Mutating a nanobody against a Nocardia protein

The target is the plasmid replication, integration and excision activator from Nocardia.

Target sequence: MATENEYDRRKDPRYPVPFPDHFHAGLLQLGEVRPDNEYTGDPNRPGPQKRDPVTGQPVWKISVTDPGESNPRRASFEVFLLSDTEPVPPSEEIRPGVRWIELTGMTISPRIAGQGEYKYLSRTIRATGYAQPPTSPRSSGSSGQKSA

Starting nanobody, numbered sequentially along the chain: QVQLVESGGGLVQAGGSLRLSCAASGFTISDYNMAWFRRAPGKEREFVAAIIEIIDRTYYADSVKGRFTISRDHAKNTVSLQMNSLRPEDTAVYYCAAGPVSRPFGGDPEDYAYWGQGTRVTVSA

Predicted starting complex, target first:
């Protein structure tokens, strides 16, 4: 009879959060999408690409900057993308290697880090892809999602 | 061929002001995030201020907010740090740093690819 913490063995609940609710000032992607590879102990020999234990999908990562973050130590971080194929950001670069992005299927996994009276809330951010930005004012027309 | 050269350091009394300058050569500062860090004796480099070129936004460490102002001059290819209301704890070697706009920025020295040699600021009581 397992009555103790068997229900609590789920280690990583993932809470859906709408992109604008978390990144109210938008989000900048820095550089390219990269596979999130297992570490082999040798940085020159990356391991196989990690797979998400929940979805089974390959894990990708991107570096981002949150212009809404006032703490410079927390303004840049990594986000993980769960996708069967390499995600391709739909937005144009505004400078070499820099683009505005929006994310779909975004989840936050909260974590308590630290010890004792120095505990603090941390999180892991995952998403399933990029949102198609309405960057063109003329995007009110019908989508051409089939012609090609 | 990339160089960053700081100047304007010196000795100043507490409550005084000092303006640091950083001249960049071998690249155009409009393609980089520019930052100032400092290192007090016996301590690690600490973030002071940054200017993020793409979004024209400045960041400051809490310890200097309201007292220091980072600015840039594209025509002179320089970045400056105006330091007002100086205190003895501001005593440090101040470093100019640059990271391409395509790299993360922040308070982490690893986010910056290029560094100057530093200019010493001493604030006496």
């Amino acid at each position: 009879m397992a009555t103790e913490n068997e229900y609590d063995r789920r280690k990583d609940p993932r809470y859906p959060v709408p992109f604008p609710d978390h990144f109210h000032a938008g989000l900048l992607q820095l550089g390219e999408v990269r596979p999130d590879n297992e570490y082999t102990g040798d940085p020159n020999r990356p391991g196989p690409q990690k797979r998400d234990p929940v979805t089974g999908q390959p894990v990708w990562k991107i570096s981002v900057t949150d212009p809404g973050e006032s703490n410079p130590r927390r303004a840049s971080f990594e986000v993980f993308l769960l996708s069967d194929t390499e995600p391709v950001p739909p937005s144009e670069e505004i400078r070499p290697g820099v683009r505005w992005i929006e994310l779909t299927g975004m989840t936050i996994s909260p974590r308590i880090a630290g010890q004792g009276e120095y505990k603090y809330l941390s999180r892991t951010i995952r998403a399933t892809g990029y949102a198609q930005p309405p960057t063109s004012p003329r995007s009110s027309g019908s989508s051409g999602q089939k012609s090609a | 061929q990339v160089q960053l050269v700081e100047s304007g350091g010196g000795l100043v009394q507490a409550g005084g002001s000092l303006r640091l300058s950083c001249a960049a050569s071998g690249f155009t500062i409009s393609d980089y995030n520019m930052a100032w860090f400092r290192r007090a004796p016996g301590k690690e480099r600490e973030f002071v201020a940054a200017i993020i070129e793409i979004i024209d936004r400045t960041y400051y460490a809490d310890s200097v907010k309201g007292r220091f102002t980072i600015s840039r001059d594209h025509a002179k290819n320089t970045v400056s740090l105006q330091m007002n209301s100086l205190r003895p704890e501001d005593t440090a070697v101040y470093y100019c740093a640059a990271g391409p706009v395509s790299r993360p920025f922040g308070g982490d020295p690893e986010d910056y690819a290029y560094w100057g040699q530093g200019t010493r600021v001493t604030v006496s009581a």

All structures and effects on binding here are a prediction model's presumably sensible guesses, not measurements.

Problem: What do Y59→F in the nanobody's CDR2 loop and S102→I in its CDR3 do?

Solution: Computed binding goes down. Originally, Y59 rests against target P72 and S102 against target G97. The variant loses two hydroxyls and cannot be placed reliably, leaving the cause unclear.

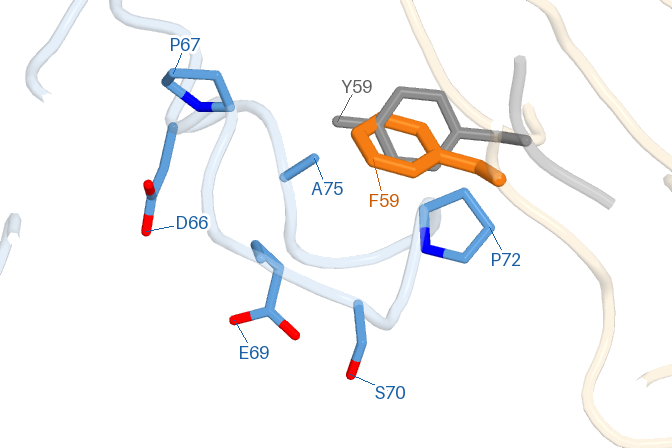
Y59→F near target S70 and P72, with the old side chain gray, the new one orange and target residues blue. In every panel, a dashed line is a polar contact in that particular model; the description keeps to bonds found in a majority of the models.

Problem: How do P104→V and F105→H fare in CDR3?

Solution: The variant is a poorer predicted binder, with no dependable pose. P104 only grazes the target, while F105 lies against target T65 and A75, where a more polar ring may fit less well.

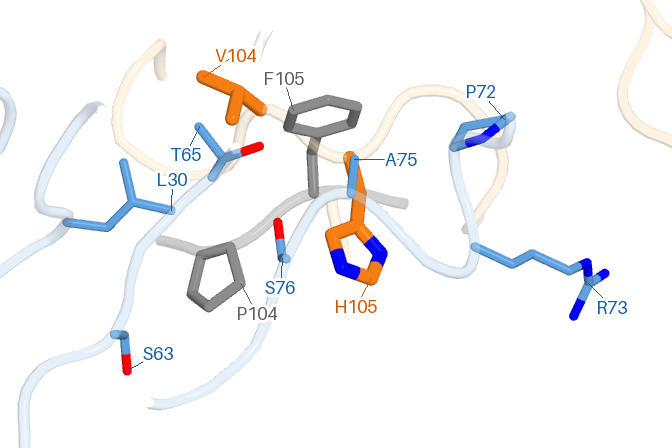
P104→V and F105→H near target L30, T65 and A75.

Problem: What about I54→S in CDR2 with F105→W?

Solution: The pair is predicted to impair binding, and its placement is uncertain. Serine may sacrifice I54's packing against target I94, R95 and V98, or tryptophan may crowd F105's site.

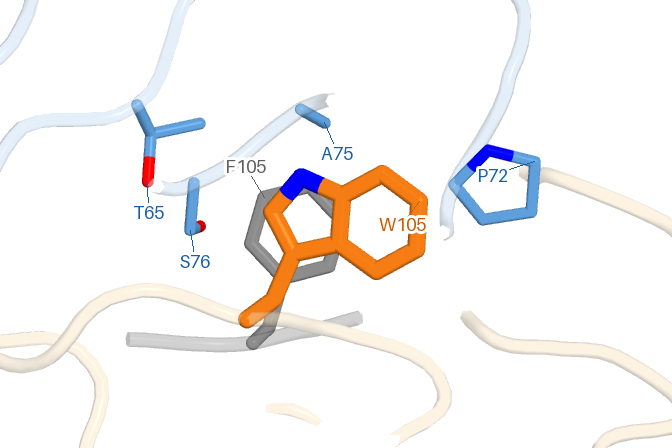
F105→W overlaid on the parent pose, near target T65 and A75.

Problem: What follows from R57→K in CDR2 and G107→V in CDR3?

Solution: Computed binding rises sharply, and this becomes the parent sequence. R57 hydrogen-bonds to the backbone of target P67, whereas lysine reaches that of E69 too. Valine packs against target P72 and R73, which glycine hardly reaches. Either mutation could explain the gain. Elsewhere, Y59 picks up target S70, while I54 and I55 lose target V98 and W100, respectively.

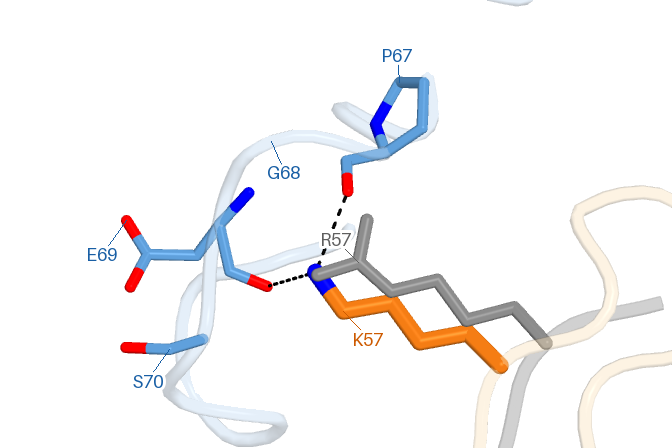
R57→K beside target P67 and E69.

Problem: What happens with S102→G and V107→G?

Solution: Predicted binding falls steeply. G102 gains a backbone hydrogen bond to target G31, but position 107 lets go of target P72 and R73, and I54 shifts from target I94 and R95 to V98. Two glycines may also loosen CDR3.

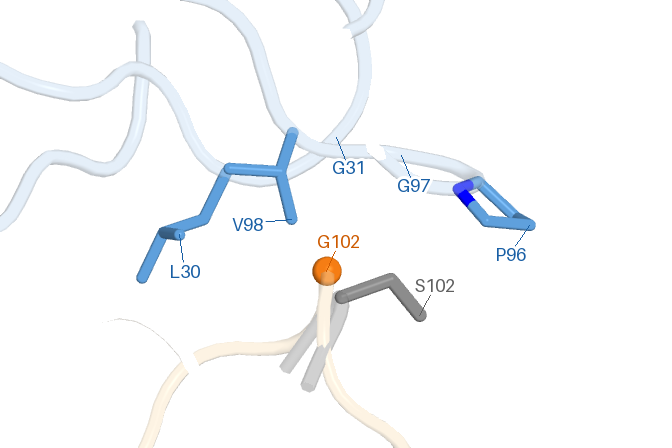
S102→G near target G31 and G97.

Problem: How does CDR2 respond to K57→D and Y59→P?

Solution: The variant is far inferior by the score. K57 and Y59 both hydrogen-bond to the target backbone, but neither new side chain can donate such a bond. The nanobody adopts another pose, with D57 forming a salt bridge to target R73 and P59 leaning on that same arginine.

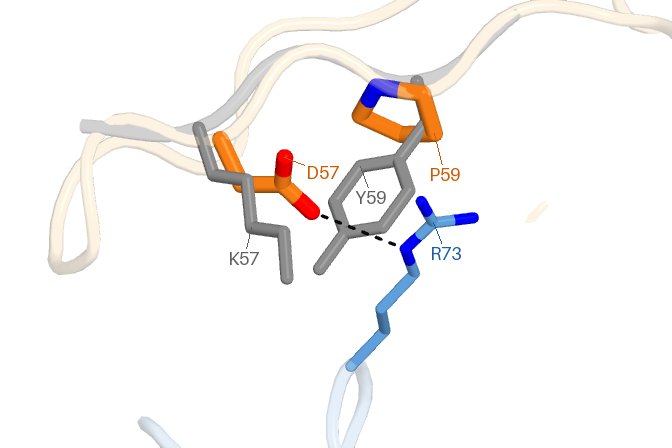
K57→D and Y59→P near target R73, with the parent overlaid on the new pose.

Problem: What comes of I54→D with V101→T in CDR3?

Solution: This is a much poorer predicted binder, lacking a convincing pose. V101 only brushes the target, so a plausible cause is the charge replacing I54's nonpolar contact with target I94 and R95.

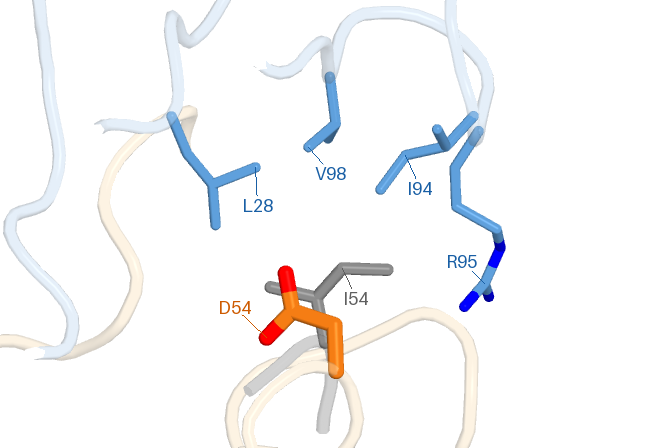
I54→D overlaid on the parent pose, near target I94 and R95.

Problem: What do the aromatic mutations K57→F and S102→Y bring?

Solution: Computed binding drops heavily, and no trustworthy pose emerges. Phenylalanine cannot reproduce lysine's hydrogen bonds to target P67 and E69, and tyrosine may be too large beside target G97.

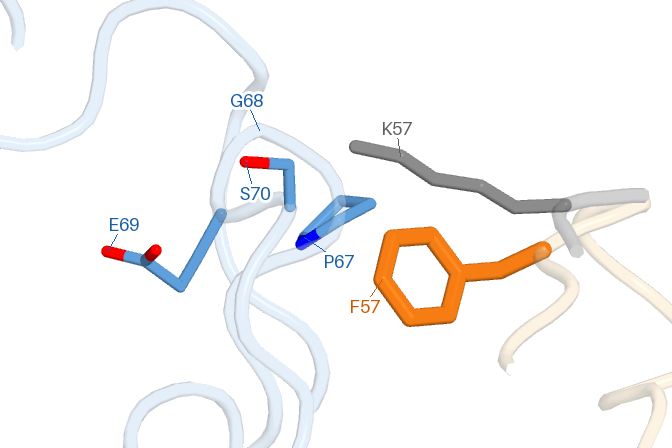
K57→F beside target P67 and E69.

Problem: And if S102→Y comes with Y59→Q?

Solution: The pair is predicted to impair binding severely, leaving the pose unresolved. Besides possible crowding at 102, glutamine removes the ring that lies against target S70 and P72.

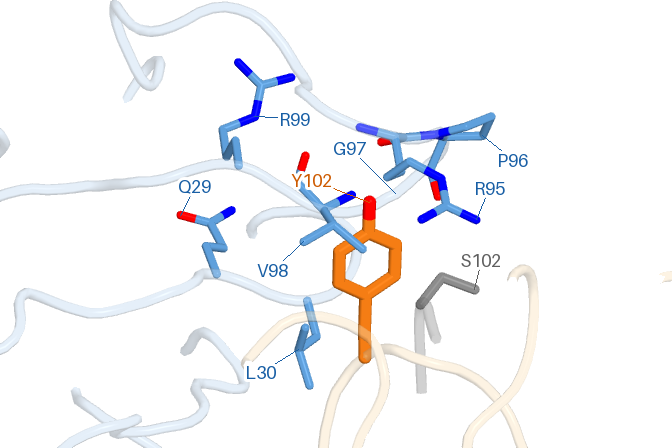
S102→Y overlaid on the parent pose, near target L30 and G97.

Problem: How do S102→W and V107→W perform?

Solution: They make a far poorer predicted binder with no clear placement. Compact side chains meet target G97, P72 and R73 in the parent, so there may be too little room for tryptophan.

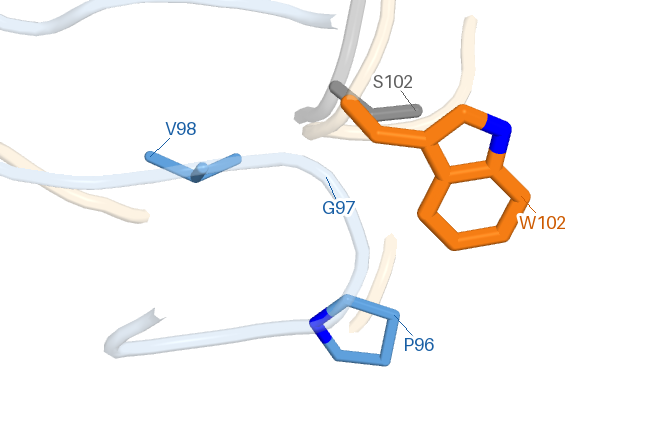
S102→W near target P96, G97 and V98.

Problem: What is the effect of I54→Y and I55→L in CDR2?

Solution: Computed binding goes down markedly. The isoleucines cover target I94, R95 and P67. Their particular shape may matter, but without a reliable pose the contacts cannot say.

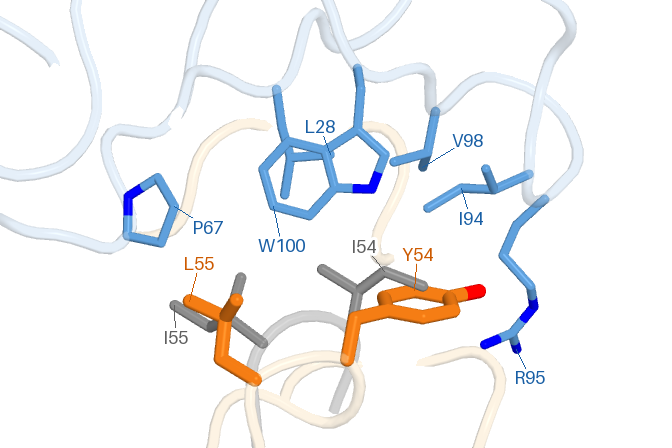
I54→Y and I55→L overlaid on the parent pose, near target P67, I94 and R95.

Problem: Where do R103→F and F105→Y in CDR3 lead?

Solution: The variant is inferior by the score. Position 103 skims target L30 either way. Y105 keeps most of F105's contacts and adds a hydrogen bond to target T65, but loses target P72. Perhaps the bond does not repay stripping water from the hydroxyl.

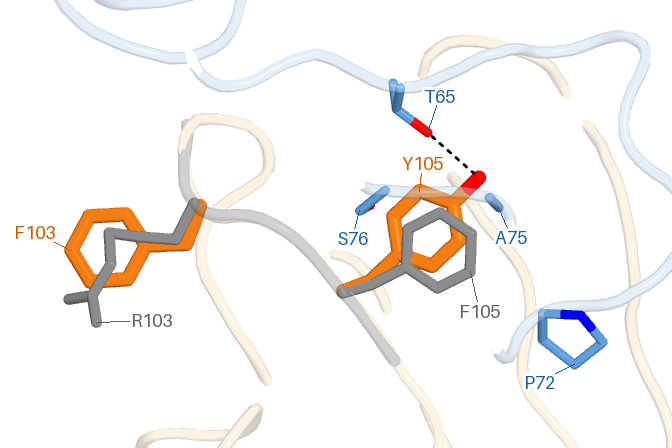
R103→F and F105→Y, with target T65, P72 and S76.

Problem: What do S102→D and P104→L change?

Solution: They are predicted to improve binding, and both join the parent sequence. D102 stays against target G97, while leucine trades proline's contact with target L30 for the strand residues S63, S76 and F77. This broader packing may help, though neither mutation is tested alone. Nearby, I54 swaps target I94 for V98, F105 shifts its packing from target P72 to S76, and Y59 gains target A75.

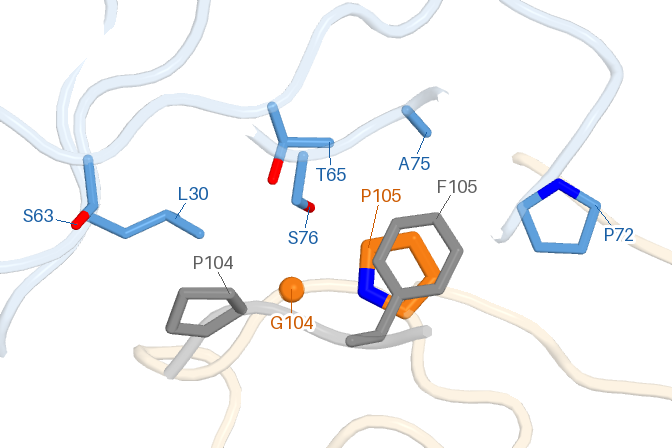
P104→G and F105→P, a separate variant, near target L30, T65 and S76.

Problem: How does that separate variant, P104→G with F105→P, compare with the parent sequence as it stands just before S102→D and P104→L are tried?

Solution: It is a much poorer predicted binder, with no settled pose. It removes the rings that meet target L30, T65 and A75, and proline may disrupt the backbone hydrogen bond to target S76. It is set aside before S102→D and P104→L are adopted.

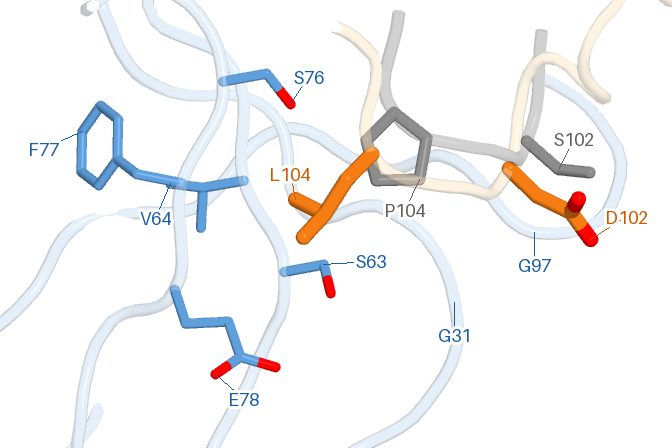
S102→D and P104→L near target S63, S76, F77 and G97.

Problem: With D102 and L104 in place, what about S30→N in CDR1 and I55→R?

Solution: Computed binding falls a long way, and the pose becomes doubtful. Binder S30 bonds to target R95 through its backbone, which asparagine could preserve, so the likelier trouble is a long, charged arginine replacing isoleucine against target P67.

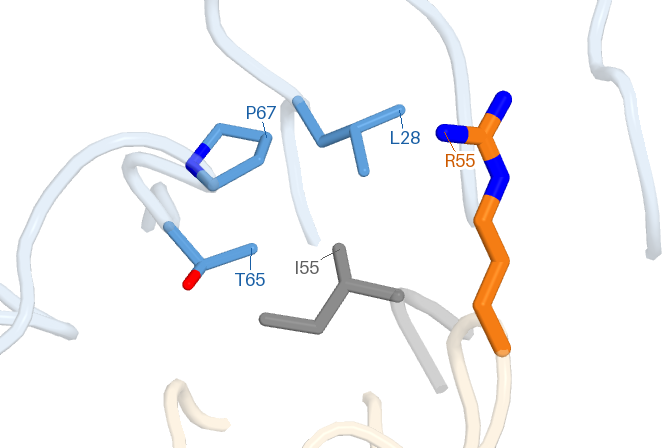
I55→R overlaid on the parent pose, near target L28, T65 and P67.

The best design carries R57→K, S102→D, P104→L and G107→V. It is a far better predicted binder than the start, with a confidently modelled interface.

Final sequence: QVQLVESGGGLVQAGGSLRLSCAASGFTISDYNMAWFRRAPGKEREFVAAIIEIIDKTYYADSVKGRFTISRDHAKNTVSLQMNSLRPEDTAVYYCAAGPVDRLFGVDPEDYAYWGQGTRVTVSA

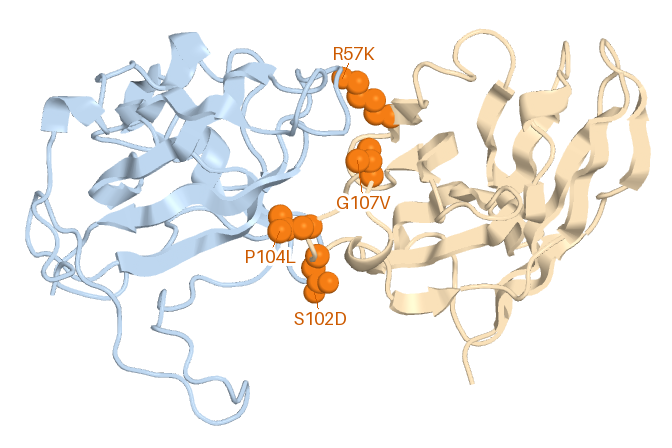
The final complex, with the target pale blue, the binder pale orange and mutated side chains as orange spheres.

The predictions favor a binder that holds the target's P67 to R73 loop, with K57 and Y59 donating hydrogen bonds to its backbone and I55, Y59 and V107 packing against it. On the neighboring strands, they favor nonpolar side chains: binder I54, L104 and F105. Binder S30 and D31 hold target R95 through a backbone hydrogen bond and a salt bridge, while a small polar residue at 102 suits target G97.

Because the mutations come in pairs, individual preferences remain inferences. The predictions argue against bulk at binder 102, charge at 54 or 55, glycine at CDR3 contact positions, replacing F105, and losing the hydrogen-bond donors at 57 and 59.